An antibody Fv against a DUF1488 domain-containing protein

The surface that the antibody covered on this DUF1488 domain-containing protein was formed by helices, a short adjoining loop and the C-terminal tail. It presented nonpolar side chains, charged groups and exposed backbone.

Target: MPLTRGRIGGYDSERMAFGFTMLNGDQTVECQISDAAMDELAGTRGTPSIARQGQFVALRDVIEQIASGIFDSGPLVKGATIRIFTKHIPKQRS

Starting Fv: VH: QVQLVQSGAEVKKPGESLKISCKGSGYDFNGWNLGWVRQKPGKGLEWVGIIYLRFDLTRYSPSFQGLVTFSADKSSSTAYLQWSSLQASDTAIYYCARGGRGILDLRFHVWGQGTTVTVSS VL: QSVLTQPPSASGTPGQRVTISCSGGSSYIGGGSVNWYQQLPATAPKLLIYNNDERPSGVSDRFSGSKSGTSASLAISGLQSVDEADYFCAATNDADARILFGGGTKLTVL

Backbone model:
């Protein structure tokens, strides 16, 4: 089953990442997207942490699609957080 | 040279379908956003929506949701704007325009020449 | 329907400085980037200003943009007859990734 939408979380200043959840059936899957990955998706730089929730809402569909792809690509240890980094953002051909 | 070349003018009747095209050249077509902008005769610019080609995602302006469909053929670097049933109010010039690389980077610095669509009985 | 307000017209004489305002939609201008487009008669729009105040390569430094709070402005210095065109502001709402255009300003060079 593909992951479904969970809750919007908050900014994690220690990891410099924005947290959210997704659902696998009735199980909660914890997720984060790093500042760098979010900047790559947005096409912006220098976004302050207070602006990250609004930016997440604008990018949410794509971020969730990426999280689902990570989940589907292999089993995670139970309870592990899905962490989205720049390597997970589709690359632009040149 | 970066270019967007659009298909020729169309004259249609209400209820007919239509698919117009926008072909990109001189850049990595699949790595950039492609927006659609409408301009009715004598009026301003209206955002129709955007194809995020890098992410295989489309977003429509609320005013156009359910009224048009975007598609693309990545192998031919061509995007399409399509109506299943045209109305007289769809009479306008339709531009395609290249946006940025990120989802919030919506500056349009390369524009097609526009396709004039006329819908009348 | 535009949520960004521009004056419908503006005018000036050659050599003058003219400004065109863009306001409204506080989550758009205040929370996003403002771009400006020039549309010469019977042509496609051309990007003049992006990211509030930056000029693309090839755009004259007579054009400048600014943003303060929920208001944005395009300034044209040293006005020339070739500047006679329609000018549109555009802004992105960061929360919903939508683009809103202003209604446009027809600039007449007297």
């Amino acid at each position: 089953m593909p992951l479904t939408r969970g809750r919007i979380g908050g900014y994690d200043s220690e990891r410099m990442a924005f947290g959210f959840t997704m659902l696998n059936g009735d199980q909660t899957v914890e997720c984060q997207i790093s500042d760098a990955a979010m900047d790559e998706l947005a096409g912006t730089r220098g976004t302050p942490s207070i602006a990250r929730q609004g930016q997440f809402v604008a990018l949410r569909d794509v971020i969730e699609q990426i999280a689902s792809g990570i989940f589907d690509s292999g089993p995670l240890v139970k309870g592990a957080t899905i962490r989205i980094f720049t390597k997970h953002i589709p690359k632009q051909r040149s | 040279q970066v270019q967007l070349v659009q298909s020729g003018a169309e004259v249609k009747k209400p209820g007919e379908s239509l698919k117009i095209s926008c072909k990109g050249s001189g850049y990595d077509f699949n790595g950039w956003n492609l927006g659609w902008v409408r301009q009715k005769p004598g009026k301003g610019l209206e955002w129709v929506g955007i194809i995020y080609l890098r992410f295989d995602l489309t977003r429509y302006s609320p005013s156009f949701q359910g009224l048009v469909t975007f598609s693309a053929d990545k192998s031919s670097s061509t995007a399409y704007l399509q109506w299943s049933s045209l109305q007289a109010s769809d009479t306008a010039i339709y531009y395609c325009a290249r946006g940025g690389r990120g989802i919030l980077d919506l500056r349009f610095h390369v524009w097609g020449q526009g396709t004039t669509v006329t819908v009348s009985s | 329907q535009s949520v960004l307000t521009q004056p419908p017209s503006a005018s000036g004489t050659p050599g003058q400085r003219v400004t065109i305002s863009c306001s409204g939609g506080s989550s758009y201008i205040g929370g996003g980037s403002v771009n400006w487009y020039q549309q010469l008669p019977a042509t496609a729009p051309k990007l003049l200003i992006y990211n509030n105040d930056e000029r693309p390569s090839g755009v004259s430094d007579r054009f400048s943009g600014s943003k303060s709070g929920t208001s944005a402005s395009l300034a044209i210095s040293g006005l020339q007859s070739v500047d006679e065109a329609d000018y549109f502001c555009a802004a992105t709402n960061d929360a919903d990734a939508r683009i809103l255009f202003g209604g446009g300003t027809k600039l007449t060079v007297l």

All structures, and every verdict on whether binding rose, fell or held, came from computation rather than measurement. Residues are numbered sequentially along each chain, not by an antibody scheme. Antibody residues carry the prefix VH or VL, and those without one belong to the target. Each design was built on the baseline, the best design up to that point, and compared with it.

Design 1. VH D105Y/VL D94F replaced an aspartate in each CDR3 loop. The VH aspartate shared a backbone hydrogen bond with A42, while the VL one only grazed G54, Q55 and A58. For this pair, predicted binding was higher than for the starting Fv. The tyrosine kept the hydrogen bond and lay against A42, G43 and T44, whereas the phenylalanine made little contact. Covering that loop was the likelier source of the gain, though it was not tested alone. Both substitutions entered the baseline.

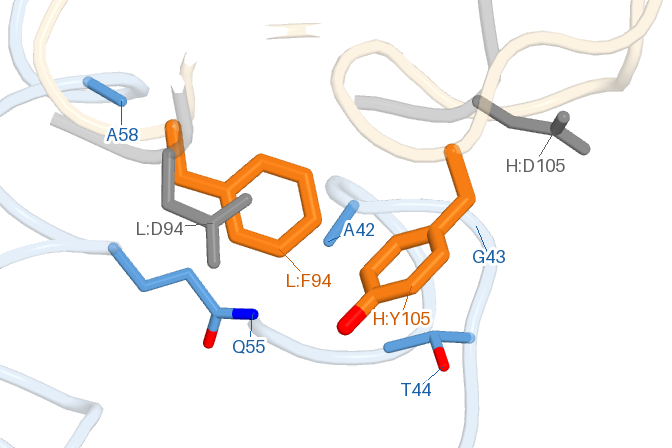
VH D105Y/VL D94F near A42, G43, T44, Q55 and A58, with old side chains gray, new ones orange and target residues blue. Throughout, dashed lines are the polar contacts of just the one model drawn; the description keeps to bonds found in a majority of the models.

Design 2. VH R54K/Y105G removed that tyrosine and changed an arginine that formed a salt bridge with E40 and a hydrogen bond to the P90 backbone. The variant was predicted to be a far worse binder than the baseline. It could not be placed reliably on the target, so contacts offered no explanation. In general, lysine keeps arginine's charge without its hydrogen-bonding geometry, and glycine has no side chain to pack.

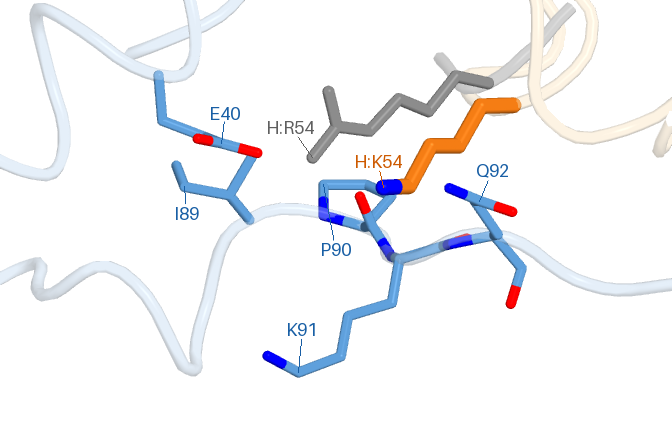
VH R54K, overlaid on the earlier design's pose, near E40, P90 and K91.

Design 3. VH Y105D/VL E54K restored aspartate beside the A42–T44 loop and reversed a charge that had no consistent target contact. Modelled binding moved downward from the baseline. The aspartate kept the backbone bond to A42 but lost the packing, and the lysine remained unengaged. This supported the inference that the tyrosine ring was useful.

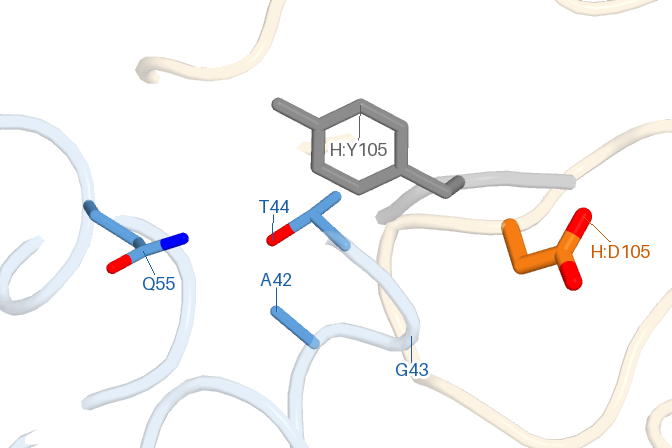
VH Y105D near A42, G43, T44 and Q55.

Design 4. VH R54V/L104F altered the arginine that reached E40 and P90, along with a leucine resting against A42, A58 and L59. In simulations, the variant bound far less favorably than the baseline. No dependable arrangement of the complex emerged. Valine's lack of polar groups, phenylalanine's bulk or both may have been responsible.

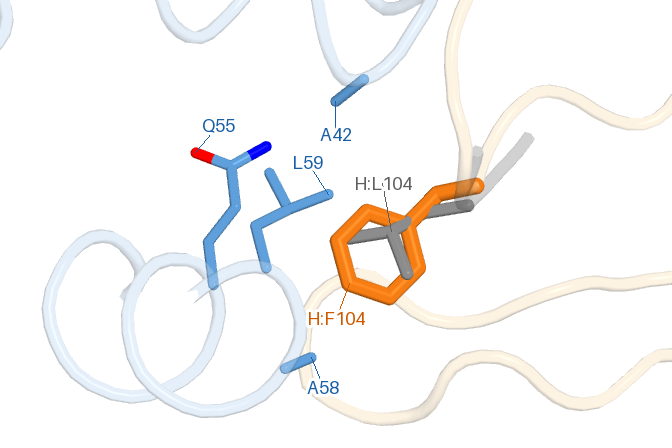
VH L104F near A42, Q55, A58 and L59.

Design 5. VH I103L/VL A95S changed an isoleucine that touched L59 and V62 and bonded to the L41 backbone, plus an alanine that brushed V57 and A58. The computed call was better. The leucine added packing against L41, and the serine met G54. Elsewhere, VH N30 gained a backbone hydrogen bond with R93 and VH Y52 reached V62, although VH R54 lost its salt bridge to E40. Leucine's different branching may have suited the nonpolar patch, but its effect could not be separated from the serine's. Both were carried into the new baseline.

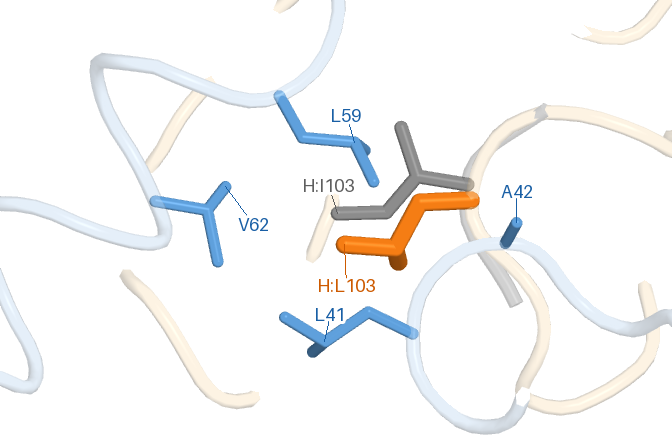
VH I103L near L41, A42, L59 and V62.

Design 6. VH F55Y/VL A97G added a hydroxyl to a ring lying against V62, Q65, I66 and P90, and trimmed an alanine with no lasting target contact. For this pair, predicted binding was much lower. The tyrosine lost I66, the glycine scarcely met A58, and the hydrogen bonds from VH N30 and VH R54 to the tail disappeared. This largely nonpolar site may have fitted phenylalanine too closely to accept a change.

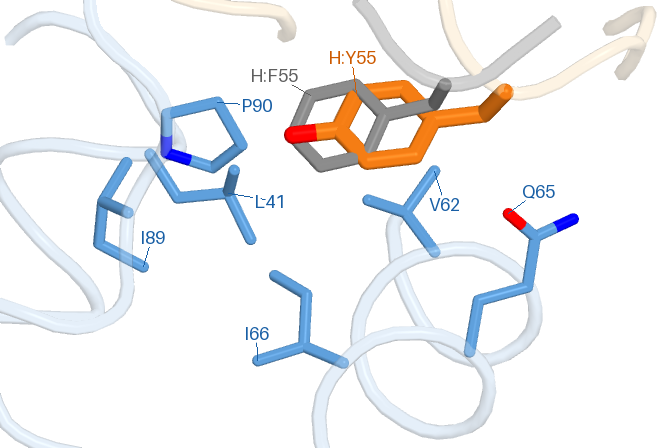
VH F55Y near V62, Q65, I66 and P90.

Design 7. VH R54F/F55Y combined the same ring substitution with replacement of the arginine, which now bonded to the P90 backbone and lay along K91 and Q92. The variant was modelled as a far poorer binder than the baseline. The new phenylalanine touched P90 without hydrogen bonding, and VH N30 let go of R93. Here the tyrosine kept I66, so a looser hold on the tail was the more plausible cause.

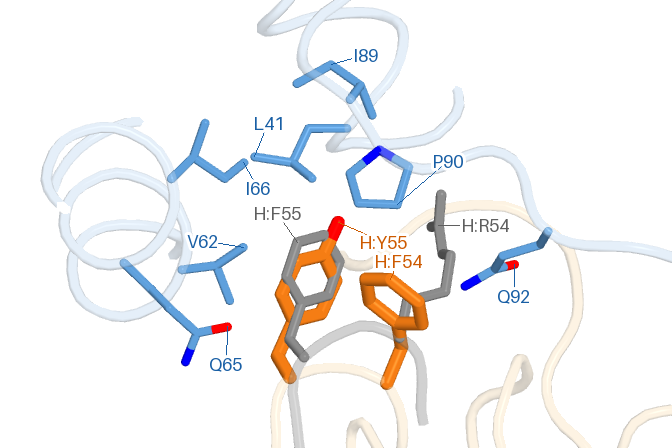
VH R54F/F55Y near V62, Q65, I66, P90 and Q92.

Design 8. VH R54F/D56N replaced the arginine at P90 and neutralized an aspartate that formed a salt bridge with R93. Per the model, binding moved sharply downward. The phenylalanine again merely rested on P90, and the asparagine made no stable contact. Each position had lost a polar link to the tail, and either loss could have mattered.

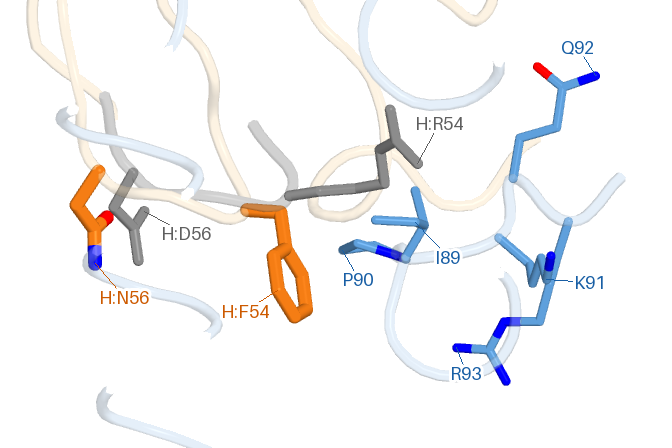
VH R54F/D56N near P90, K91, Q92 and R93.

Design 9. VH Y105D/VL S33D put aspartates in place of the tyrosine covering A42–T44 and a serine with no regular target contact. In the simulated complex, the variant bound much less favorably than the baseline. The tyrosine's packing vanished as in design 3, VH N30 lost its bond to R93, and VL D33 found no partner. The missing ring probably contributed, though the steeper fall could have reflected the different companion substitution or baseline.

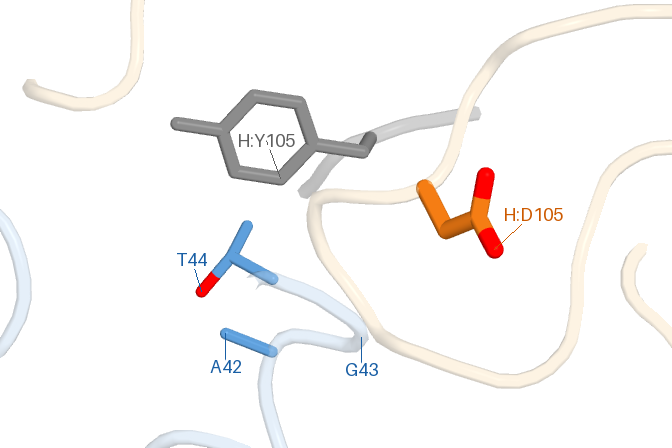
VH Y105D near A42, G43 and T44.

Design 10. VH N30L/Y52L changed an asparagine whose backbone bonded to R93 and a tyrosine that leaned on V62. The predicted verdict was worse. Both leucines made only glancing contact, and the framework residue VH K74 no longer packed against S94. Nonpolar character apparently did not help where the side chains failed to settle against the target.

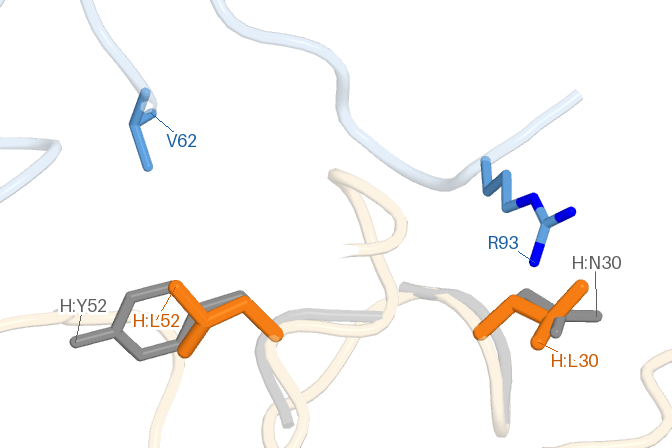
VH N30L/Y52L near V62 and R93.

Design 11. VH F55Y/VL D96S altered the ring against V62, Q65, I66 and P90, together with an aspartate that skimmed A58. For these substitutions, computed binding was far lower. The serine stayed marginal, while the tyrosine retained only V62 and P90 and lost its backbone hydrogen bond to Q65. That pattern suggested the tyrosine as the cause without proving it.

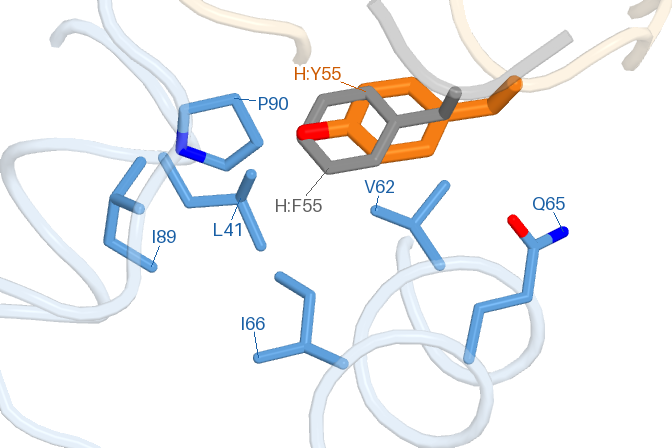
VH F55Y beside L41, V62, Q65, I66 and P90.

Design 12. VH D56G/L104V removed the carboxylate paired with R93 and shortened the leucine against A42, A58 and L59. The variant was expected to be a much weaker binder than the baseline. Its position on the target was too uncertain for contacts to be read. Lost charge pairing and reduced nonpolar reach were both possible reasons.

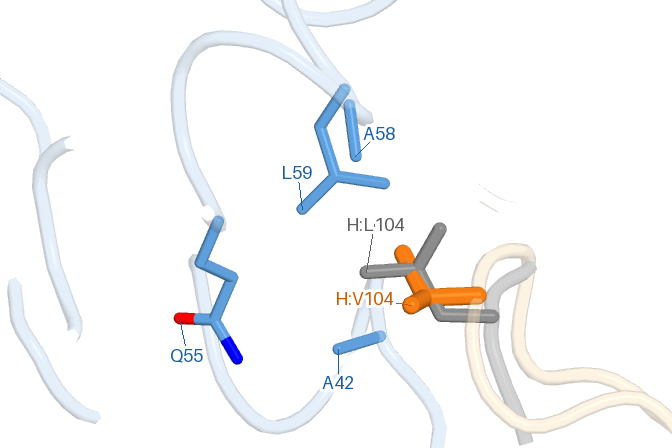
VH L104V near A42, Q55, A58 and L59.

Design 13. VH F55Y/L103M changed two residues that shared V62, the phenylalanine also touching Q65, I66 and P90, and the leucine L41 and L59. Modelled binding dropped steeply relative to the baseline. Methionine preserved the leucine's contacts and added a backbone bond to A42. Tyrosine gained L41 but left Q65 and I66, and VH N30 again parted from R93, making the ring substitution the stronger suspect.

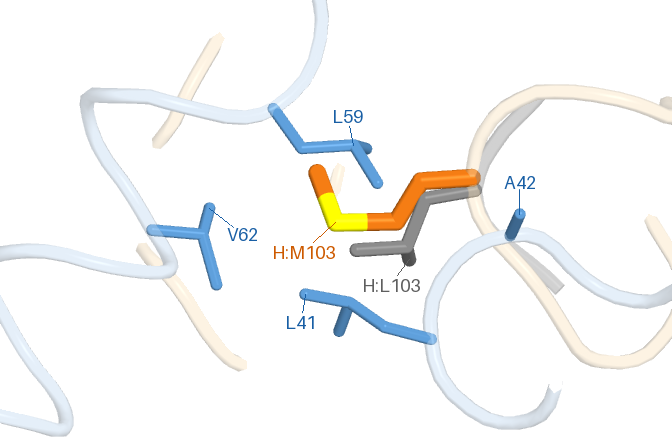
VH L103M near L41, A42, L59 and V62.

Design 14. VH F55M/L57T replaced the ring between V62 and P90 and a leucine lying on D61 and V62. In simulations, the variant bound far less favorably than the baseline. No trustworthy structure was available to show why. Flexible methionine may have been a poor stand-in for a flat ring, or threonine too polar beside V62.

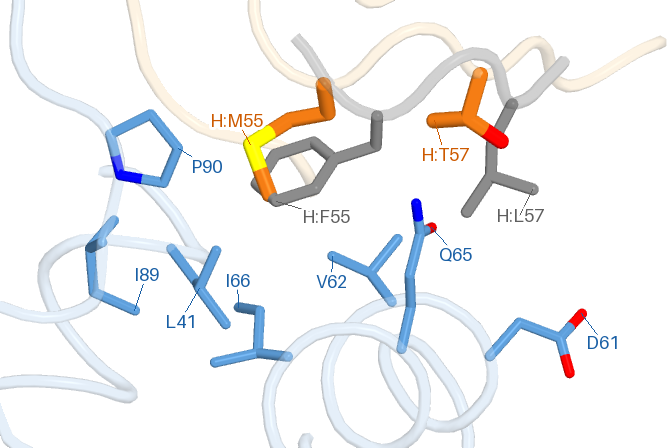
VH F55M/L57T near D61, V62, Q65, I66 and P90.

Design 15. VH G31R/R54H changed a glycine at the fringe of K91 and Q92 and the arginine bonded to P90. The computed call was far worse. The new arginine bonded to Q92 through its backbone, and VH Y27 and VH W32 gained tail contacts. However, histidine touched P90 without a hydrogen bond, and VH N30 lost R93. The added contacts apparently could not replace the original ones.

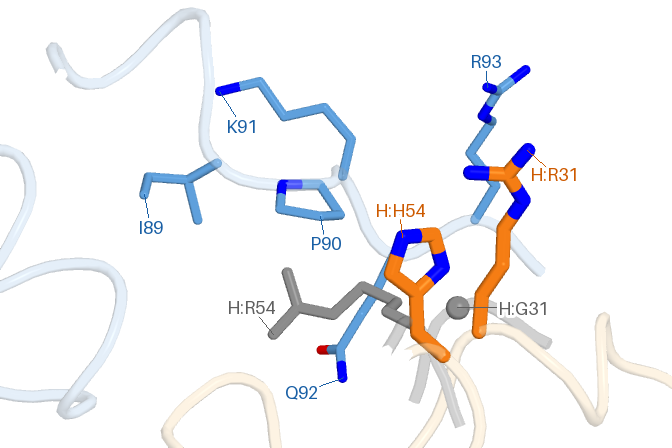
VH G31R/R54H near P90, K91, Q92 and R93.

Design 16. VH D28R/L57V reversed a charge that only just reached K91 and Q92, and shortened the leucine on D61 and V62. For this pair, predicted binding was about steady. The arginine remained peripheral, and the valine gave up D61 but kept V62, suggesting that a smaller nonpolar group could serve there. The baseline was retained.

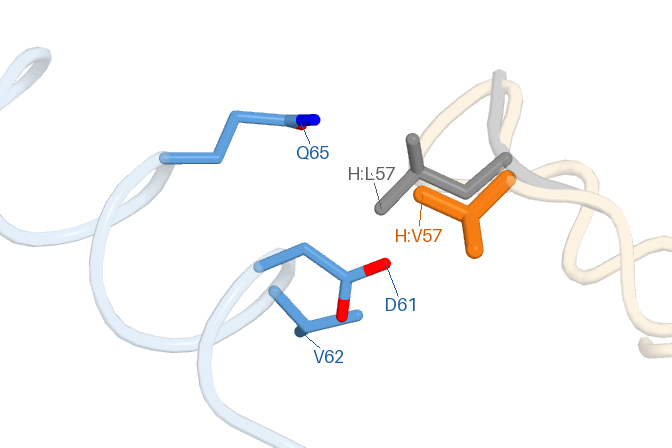
VH L57V near D61, V62 and Q65.

The best overall was design 5, carrying VH I103L/D105Y and VL D94F/A95S. It was predicted to bind far better than the starting Fv, and its interface was modelled with confidence.

Final Fv: VH: QVQLVQSGAEVKKPGESLKISCKGSGYDFNGWNLGWVRQKPGKGLEWVGIIYLRFDLTRYSPSFQGLVTFSADKSSSTAYLQWSSLQASDTAIYYCARGGRGLLYLRFHVWGQGTTVTVSS VL: QSVLTQPPSASGTPGQRVTISCSGGSSYIGGGSVNWYQQLPATAPKLLIYNNDERPSGVSDRFSGSKSGTSASLAISGLQSVDEADYFCAATNFSDARILFGGGTKLTVL

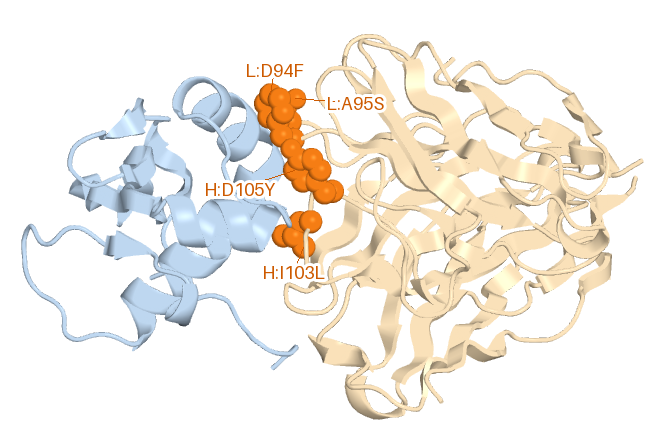
The whole final complex, with the target pale blue, the antibody pale orange and side chains that differ from the start shown as orange spheres.

The predictions favored a binder that combined close nonpolar packing on the helices with polar links to the tail, mostly through VH. Because substitutions came in pairs, preferences at single positions remained inferences. In CDR-H3, the favored residues were leucines at VH 103 and VH 104 around L59 and a tyrosine at VH 105 over A42–T44, all with backbone bonds to L41 or A42. In CDR-H2, they were arginine at VH 54 for the P90 backbone, phenylalanine at VH 55 between V62 and P90, aspartate at VH 56 for R93, and leucine or valine at VH 57 against V62. VH N30 and VH Y52 supported this core, VH R59 paired with D61, and VL F94 and VL S95 touched A51 and G54.

The predictions disfavored every design that replaced VH R54, VH F55, VH D56 or VH L104, even with a chemically similar residue, and every design that removed the ring at VH 105. They tolerated a charge reversal at peripheral VH 28, but did not reward new tail contacts gained at the expense of the existing ones.